Researcher: The target is outer membrane protein class 4 from Alphaproteobacteria.

Target sequence: MIRTVLTALITVCAAGAQAQSIITLDDLDLGAPAPAPQASAADEMKDCILNPSACDNAEYGGGAAFSLEDVVNLGVIDHAEAKAQPQVAKAAPLPSIDIEILFAYDSDDLTPQAQGKLAELVQVLRDPRFDDQMLLFVGHTDGVGSASYNTALSQRRAQAVARYVQDVMDLPPSRIDARGVGFSRLKNVRNPDAAENRRVQLVLVQR

Starting minibinder sequence: SIKYMQFRNKLIKIYEDFVANPGGTLDEFDKAMNEVKGEILAEPELSEDEVNRLLQLIIDLIGMYEAIKDAQ

The two are predicted to dock like this:
């Protein structure tokens, strides 16, 4: 009987959390202000960057595989810089994470939702193990529209994300770059207008 | 696949025809590329990797054509 009452109290806390925008239950501290503990988006992003084979998050994982050669072809580093990389870096796709970004209508202005996601990413990138990495933001579009338009749009959107991160982290220009690839790397080729195609991918390039 | 090579050859042929025609414009070329893009995305015989390779070729050909028009 007492344990049944404890189960009912747990249920009431869950219900109170869903209605908390106007309720006084937070004043009574029934739901405790930490219902979403520290298995946060930042922790999940970090795990997906560091262990991509174990990443089961549909947004963060499954991104386009970028090699050092791809980064050279994008004009981010030259052949000499790529050749100087350790053999381990040449043997595998570069570490990356995909983030679905919402921009304002017909704009490269970041929405508050997009800024919130990027703030989580910045929290991850402040880890000292990324200090020797150059941050390459790759803009992707969905498959709708022309190649010229989408290449230009993805470039501007990647630049907007890179500027936000650069400003927040106070990064020198040598630590960050941006490229748009339009629709050349669709994540969902069979649904070309899917939201998962409209993303910015962070690619880590060791220097 | 045979479809991949057919589309690849079709894209390259369009590019060569536009390069050979000094009166062509980037807007016209982009439109021609976008029409083939629709066919590529609808083709069930292409794998996802083959689709993305052809889409990359479209992007590359647009960039190459733009560079030619800028130099004229």
């Amino acid at each position: 009987m007492i344990r049944t009452v404890l189960t009912a109290l747990i249920t009431v806390c869950a219900a109170g959390a869903q209605a908390q925008s106007i309720i006084t239950l937070d004043d009574l501290d029934l739901g405790a202000p930490a219902p979403a503990p520290q298995a946060s988006a930042a922790d999940e992003m970090k795990d997906c960057i560091l262990n991509p084979s174990a990443c089961d998050n549909a947004e963060y994982g499954g991104g386009a595989a970028f090699s050092l050669e791809d980064v050279v072809n994008l004009g981010v580093i030259d052949h000499a810089e790529a050749k100087a990389q350790p053999q381990v870096a040449k043997a595998a796709p570069l570490p990356s994470i995909d983030i679905e970004i919402l921009f304002a209508y017909d704009s490269d202005d970041l929405t508050p939702q997009a800024q919130g996601k990027l703030a989580e990413l910045v929290q991850v990138l402040r880890d000292p193990r990324f200090d020797d990495q150059m941050l390459l933001f790759v803009g992707h579009t969905d498959g709708v529209g022309s190649a010229s338009y989408n290449t230009a749009l993805s470039q501007r959107r990647a630049q907007a994300v890179a500027r936000y991160v650069q400003d927040v982290m106070d990064l020198p220009p040598s630590r960050i770059d941006a490229r748009g690839v339009g629709f050349s790397r669709l994540k969902n080729v069979r649904n070309p207008d899917a939201a998962e195609n409209r993303r910015v991918q962070l690619v880590l390039v060791q220097r | 696949s045979i479809k991949y090579m057919q589309f690849r050859n079709k894209l390259i042929k369009i590019y060569e025809d536009f390069v050979a025609n000094p009166g062509g414009t980037l807007d016209e070329f982009d439109k021609a590329m976008n029409e083939v893009k629709g066919e590529i995305l609808a083709e069930p015989e292409l794998s996802e990797d083959e689709v993305n390779r052809l889409l990359q070729l479209i992007i590359d050909l647009i960039g190459m054509y733009e560079a030619i028009k800028d130099a004229q």

Modeller: The structures and binding changes discussed here are all computed predictions, not measurements.

Researcher: How does the D30Y design fare against the target compared with the starting design?

Modeller: It is predicted to fare far worse. Asp30, on the binder's second helix, hydrogen bonds to target Ser146. With tyrosine there, the binder has no reliable placement, perhaps because a bulky ring cannot stand in for a small carboxylate. The starting design remains the running best.

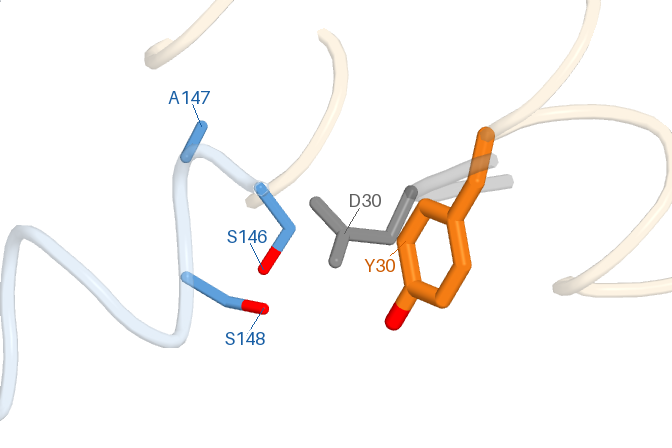
D30Y beside target Ser146, Ala147 and Ser148, with the old side chain in gray, the new one in orange and target residues in blue. The close-ups each come from a single predicted structure, whose polar contacts are dashed; only those that persist from model to model count as bonds in the text.

Researcher: What is the net effect on binding when the running best takes I59V?

Modeller: A predicted net gain. Ile59, on the binder's third helix, rests against target Ala147, Phe183 and Ser184. Valine keeps the latter two contacts, while binder Ile62 gains one with target Ser148. The shorter side chain may let the helix settle more comfortably. I59V is carried forward.

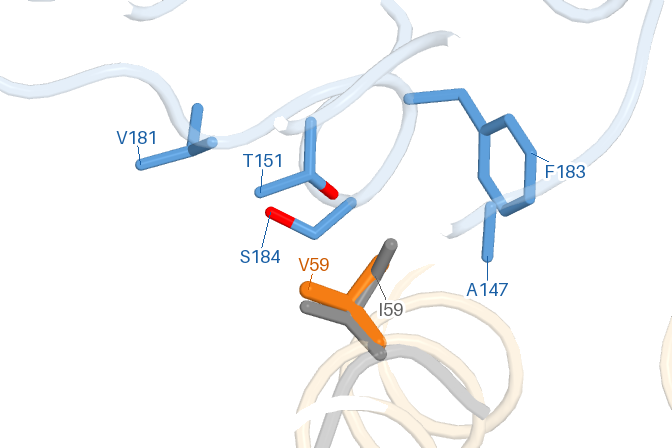
I59V with target Ala147, Phe183 and Ser184.

Researcher: Is binding diminished in the D30L design?

Modeller: Yes, the prediction has it greatly diminished. Leucine is close to aspartate in size, but its side chain cannot hydrogen bond to target Ser146, and no convincing complex forms. This suggests that polarity matters at binder position 30. Asp30 stays.

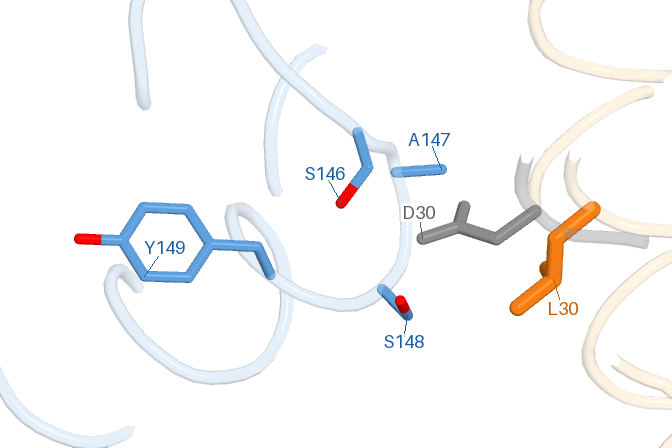
D30L next to target Ser146, Ala147, Ser148 and Tyr149.

Researcher: What is the expected affinity change for D30P, N34Y and E43G together?

Modeller: A large predicted decrease. Binder Asn34 only grazes target Gly145 and Ser146, as binder Glu43 does target Arg190. Proline removes the carboxylate that bonds to Ser146 and could distort the second helix. That is a plausible cause, but the new contacts are uncertain and the substitutions cannot be separated. None is kept.

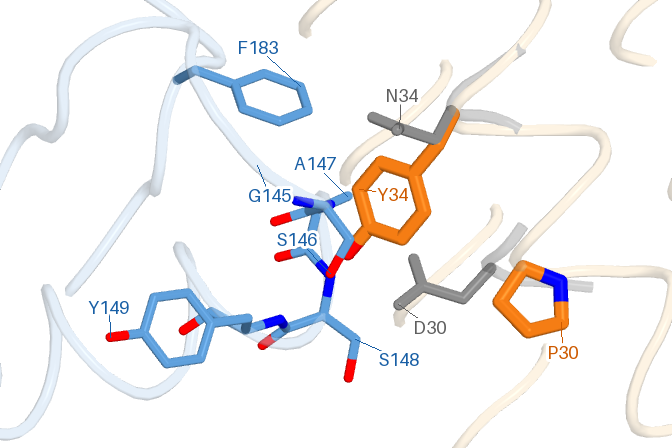
D30P and N34Y laid onto the earlier design's pose, near target Gly145, Ser146 and Phe183.

Researcher: Should I expect S47R, L55T and V59Y to boost binding?

Modeller: No, expect a steep decline. Binder Leu55 and Val59 together cover target Phe183, Ser184 and Leu186, while Ser47, in a binder loop, hardly reaches target Arg190. The design finds no dependable binding position. Threonine may cover too little of the nonpolar patch and tyrosine may crowd it. The running best stands.

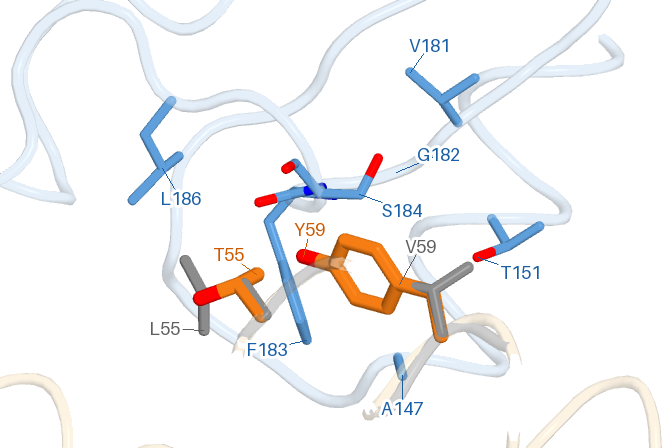
V59Y and L55T superimposed on the earlier pose, with target Phe183, Ser184 and Leu186.

Researcher: Is the combination of G24A, D30K and D70E harmful or helpful?

Modeller: Very harmful, according to the prediction. Binder Gly24 and Asp70 have no consistent target contact, so suspicion falls on D30K, which swaps the acidic partner of target Ser146 for a long, positive side chain. The bound arrangement is too uncertain to confirm this, and all three are dropped.

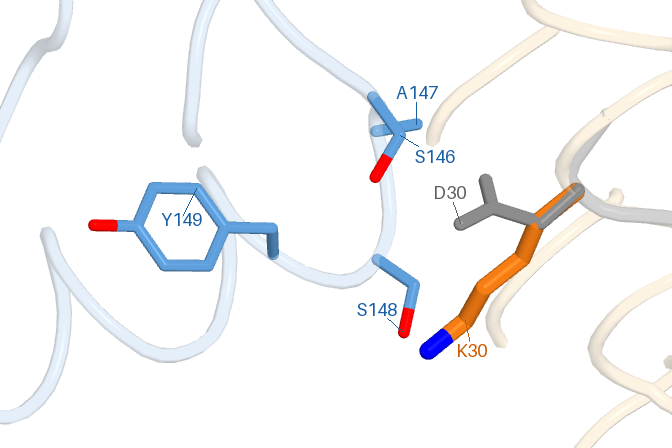
D30K laid onto the earlier pose, beside target Ser146, Ala147 and Ser148.

Researcher: How does L41A compare with the running best?

Modeller: It fares far worse in the prediction. Leu41, on the binder's second helix, lies against target Pro192. Alanine is probably too short to fill that space, and the binder loses its well-defined position. Nonpolar bulk seems important here, so Leu41 stays.

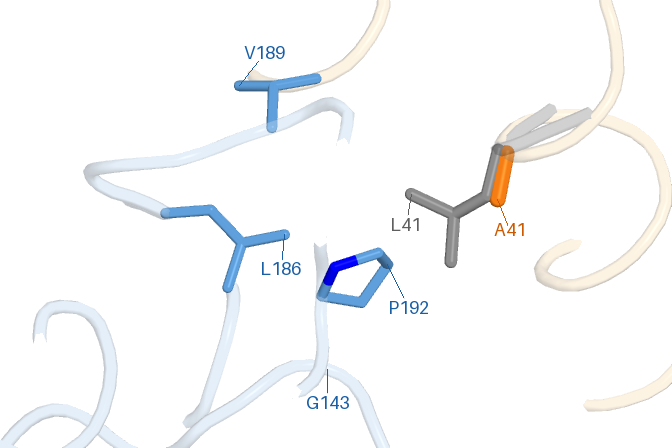
L41A with target Leu186, Val189 and Pro192.

Researcher: What is the net effect of E43K, E48G and L55K on binding?

Modeller: A large computed loss, with no trustworthy bound structure. Binder Glu48 ordinarily meets target Val189, and binder Leu55 covers target Phe183 and Leu186. Glycine removes the first side chain, Lys55 brings charge to a nonpolar patch, and Lys43 could repel target Arg190. Any of these may contribute, and none is retained.

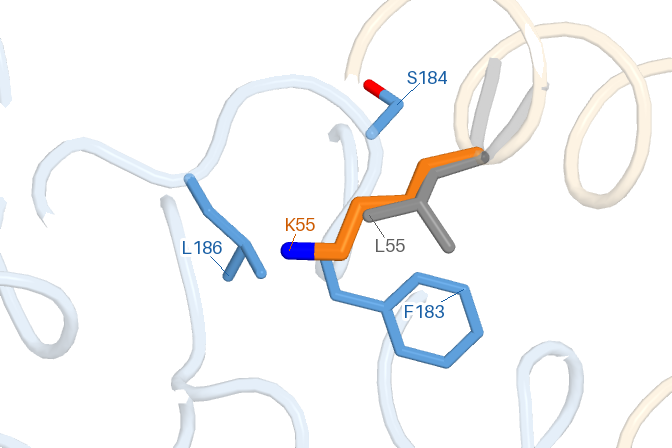
L55K overlaid on the earlier pose, with target Phe183, Ser184 and Leu186.

Researcher: Is binding diminished with I62T?

Modeller: No, it is predicted to be greatly enhanced. On the binder's third helix, threonine touches target Ala147 and Ser148 just as isoleucine does. Binder Asp30 now rests against target Ser146 without their hydrogen bond. A smaller, more polar residue may suit this serine-rich edge, though the contacts do not explain the size of the gain. I62T joins the running best.

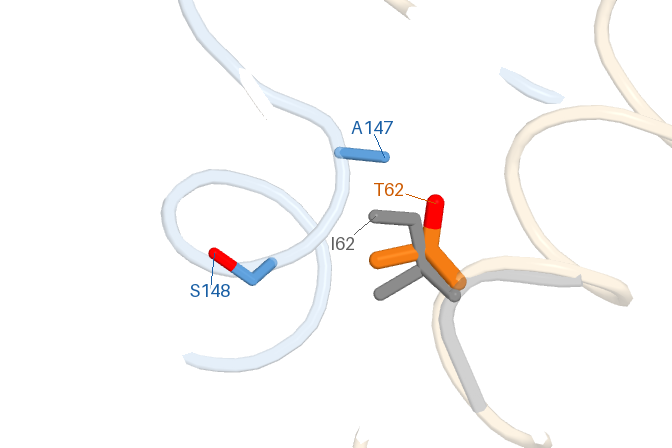
I62T beside target Ala147 and Ser148.

Researcher: What affinity change is expected from L41F, Q56A and E66Q?

Modeller: A predicted increase. Binder Phe41 keeps the contact with target Pro192 and also reaches Leu186. Binder Ala56 gives up glutamine's hydrogen bonds to target Ser184 and Arg185 but still touches Ser184. Binder position 66 only brushes target Ser148 either way, and binder Glu48 gains contact with target Arg190. The ring's wider coverage may contribute, but it is not tested alone. All three are carried forward.

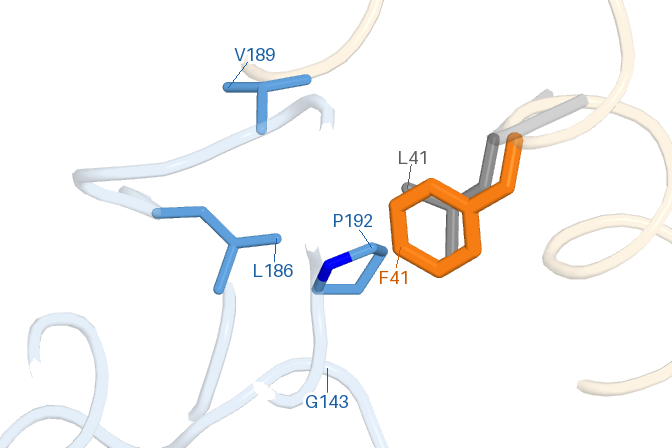
L41F among target Gly143, Leu186, Val189 and Pro192.

Researcher: Should I expect a boost from K37G, F41Y and E48H?

Modeller: No, expect a decline. Binder Lys37 hydrogen bonds to the backbone of target Gly143 and Gly145 and leans on Phe183; glycine loses all of this. Binder Tyr41 keeps the ring's contacts and adds a bond to the backbone of target Gly143. Binder His48 still meets target Val189, but trades a salt bridge with Arg190 for a bond to the backbone of target Lys187. The new bonds apparently do not make up for the losses, so the running best is unchanged.

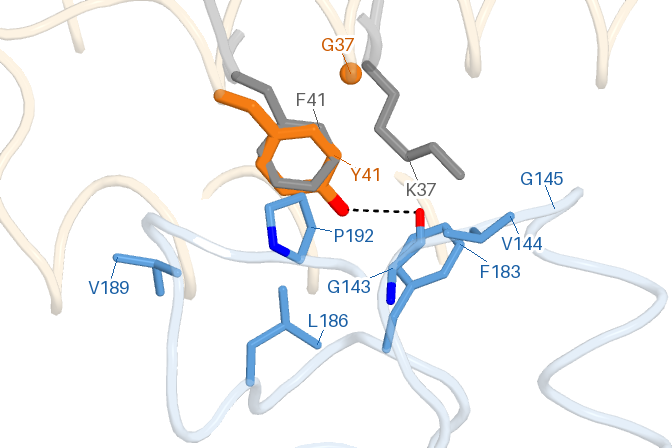
F41Y and K37G near target Gly143, Gly145, Phe183, Leu186 and Pro192.

Researcher: Is Q66K harmful or helpful?

Modeller: Neither, as modelled. Binder Gln66 only skims target Ser148, and lysine makes no lasting contact, so there seems little to gain or lose here. Gln66 stays.

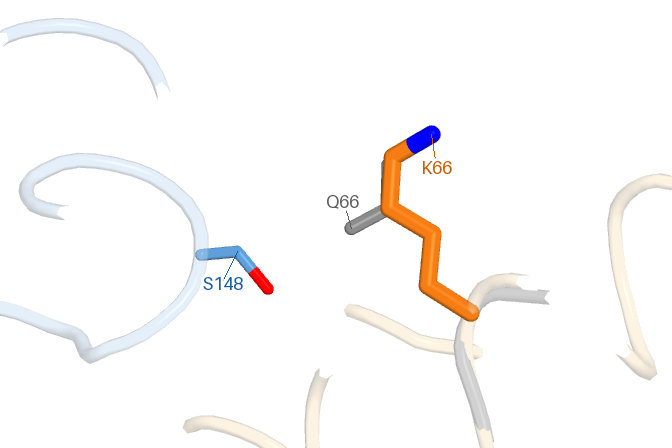
Q66K with target Ser148.

Researcher: How does the design with N52D, A56Q and V59I fare against the running best?

Modeller: Far worse in the prediction, with no settled placement. Binder Asn52 sits against target Arg185 and Leu186 and hydrogen bonds to the latter's backbone. Aspartate lacks asparagine's donor group, which could break that bond. The other two substitutions restore larger starting residues beside target Ser184 and may share the blame. None is kept.

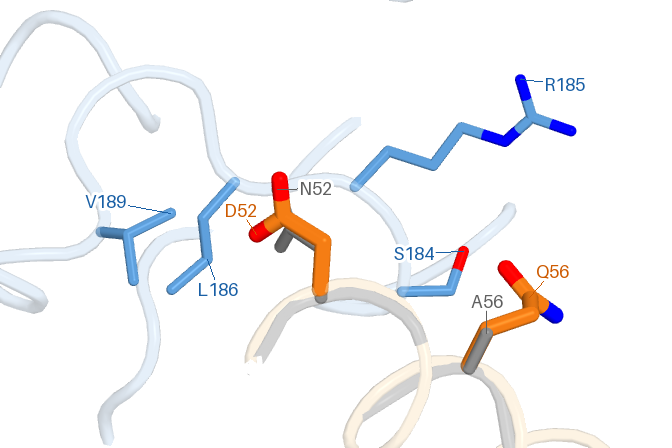
N52D and A56Q laid onto the earlier pose, with target Ser184, Arg185 and Leu186.

Researcher: What net effect do Y4E, D30E and G63A have on binding?

Modeller: Essentially none is predicted. Binder positions 4 and 63 make no regular target contact before or after. In the running best, Asp30 touches target Ser146 and hydrogen bonds to Ser148. Glutamate bonds to both serines and to the backbone of target Ala147 and Ser148, but binder Leu26, Glu48 and Asn52 each lose a contact, perhaps offsetting that. Either acid seems acceptable, and the running best stands.

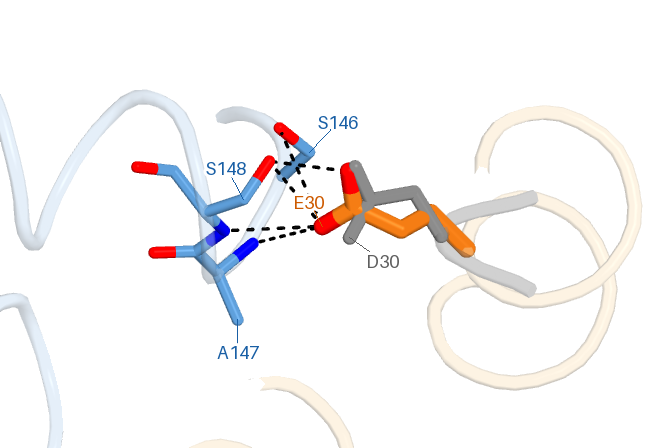
D30E beside target Ser146, Ala147 and Ser148.

Researcher: Is binding diminished with D30W, L46E and T62H?

Modeller: Yes, computed binding falls sharply. Binder Trp30 lies against target Ser146, Ala147 and Phe183 but loses the hydrogen bond to Ser148. Binder Glu46 preserves leucine's backbone bond to target Arg190, and binder His62 still meets target Ala147 and Ser148. Binder Leu26, Glu48 and Ala56 lose contacts, suggesting that the two larger rings may shift the fit. All three substitutions are dropped.

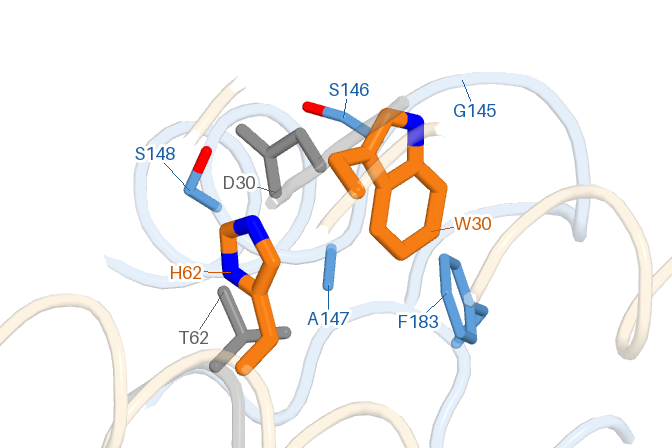
D30W and T62H near target Ser146, Ala147, Ser148 and Phe183.

Researcher: What is the expected affinity change for V51I?

Modeller: The prediction shows none to speak of. Val51, on the binder's third helix, touches target Val189, and isoleucine does the same without finding another partner. Val51 remains.

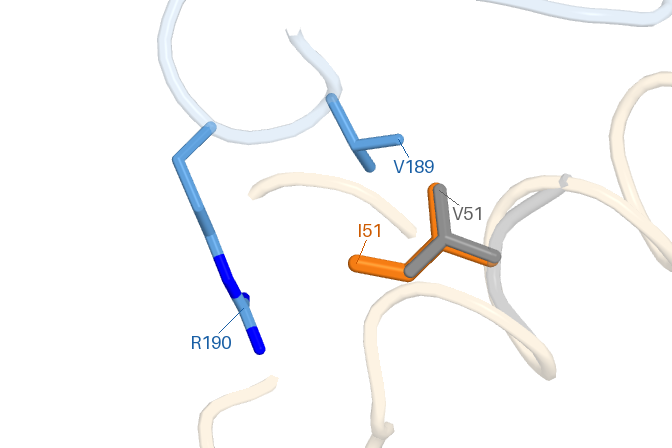
V51I with target Val189 and Arg190.

Researcher: Should I expect V59R to boost binding?

Modeller: No, expect a decline. Binder Arg59 keeps the contact with target Ser184, reaches Val181 and hydrogen bonds to the backbone of Gly180, but no longer covers Phe183. Binder Ala56 also parts from target Ser184. A compact nonpolar fit seems worth more than the extra bond, so Val59 stays.

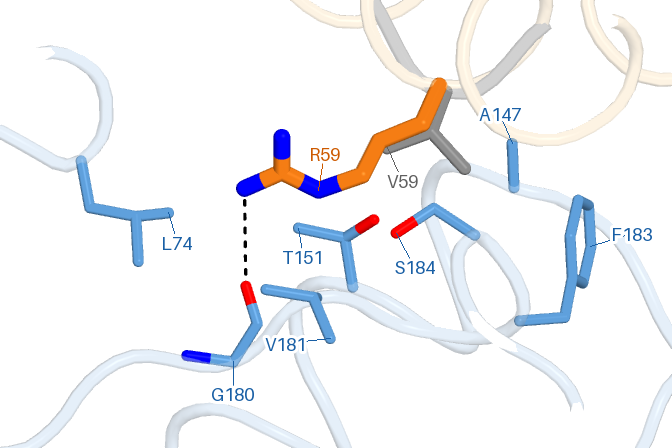
V59R among target Gly180, Val181, Phe183 and Ser184.

Researcher: Are N34K, K37R and N52D together harmful or helpful?

Modeller: Strongly harmful, as predicted, and the binder's position becomes uncertain. Binder Asn34 hardly meets the target, but Lys37 and Asn52 both hydrogen bond to its backbone, and arginine and aspartate may not reproduce those bonds. Both designs containing N52D fare badly, which casts suspicion on it without isolating it. None is carried forward.

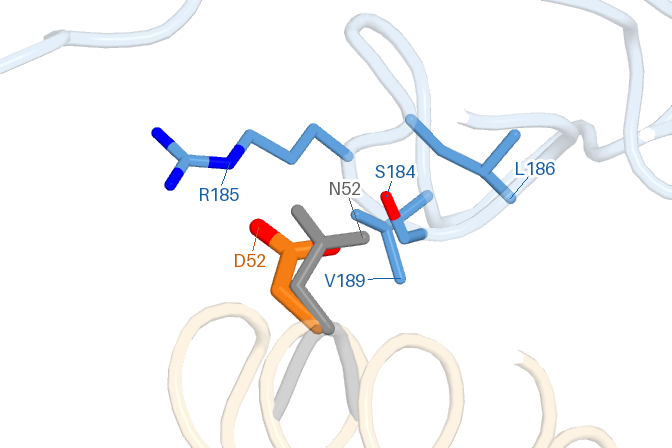
N52D superimposed on the earlier pose, near target Ser184, Arg185, Leu186 and Val189.

Researcher: Which design is best overall?

Modeller: The one carrying L41F, Q56A, I59V, I62T and E66Q. It is predicted to bind far better than the starting design, with a confidently modelled interface.

Final sequence: SIKYMQFRNKLIKIYEDFVANPGGTLDEFDKAMNEVKGEIFAEPELSEDEVNRLLALIVDLTGMYQAIKDAQ

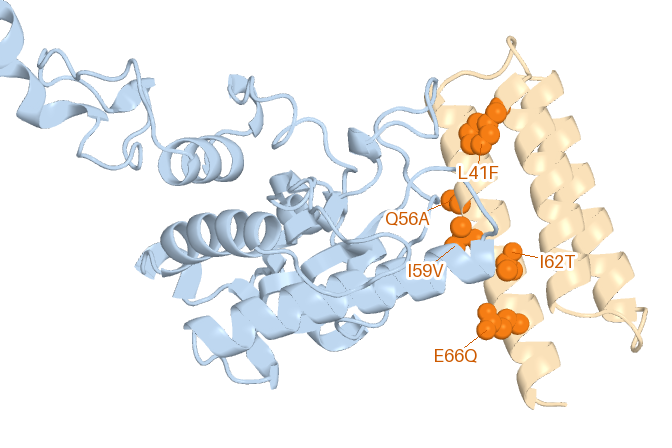
The whole final complex, with the target in pale blue, the binder in pale orange and side chains that differ from the start as orange spheres.

Researcher: What does this target want from a binder?

Modeller: The predictions favor nonpolar cover over target Phe183, Leu186, Val189 and Pro192, supplied by binder Phe41, Val51, Leu55, Ile58 and Val59. Position 41 appears to need bulk, whereas 59 does best with compact valine.

Around that patch, they favor an acid at binder position 30 and threonine at 62, facing target Ser146 to Ser148. Binder Lys37 and Asn52 hydrogen bond to the target's loop backbone, while binder Glu48 and the backbone of Leu46 engage target Arg190.

They disfavor aromatic or nonpolar residues at 30, alanine at 41 and arginine at 59. Replacing Lys37, Asn52 or Leu55 also looks risky, though that evidence comes only from combined substitutions. Extra hydrogen bonds do not ensure better predicted binding when existing contacts are lost.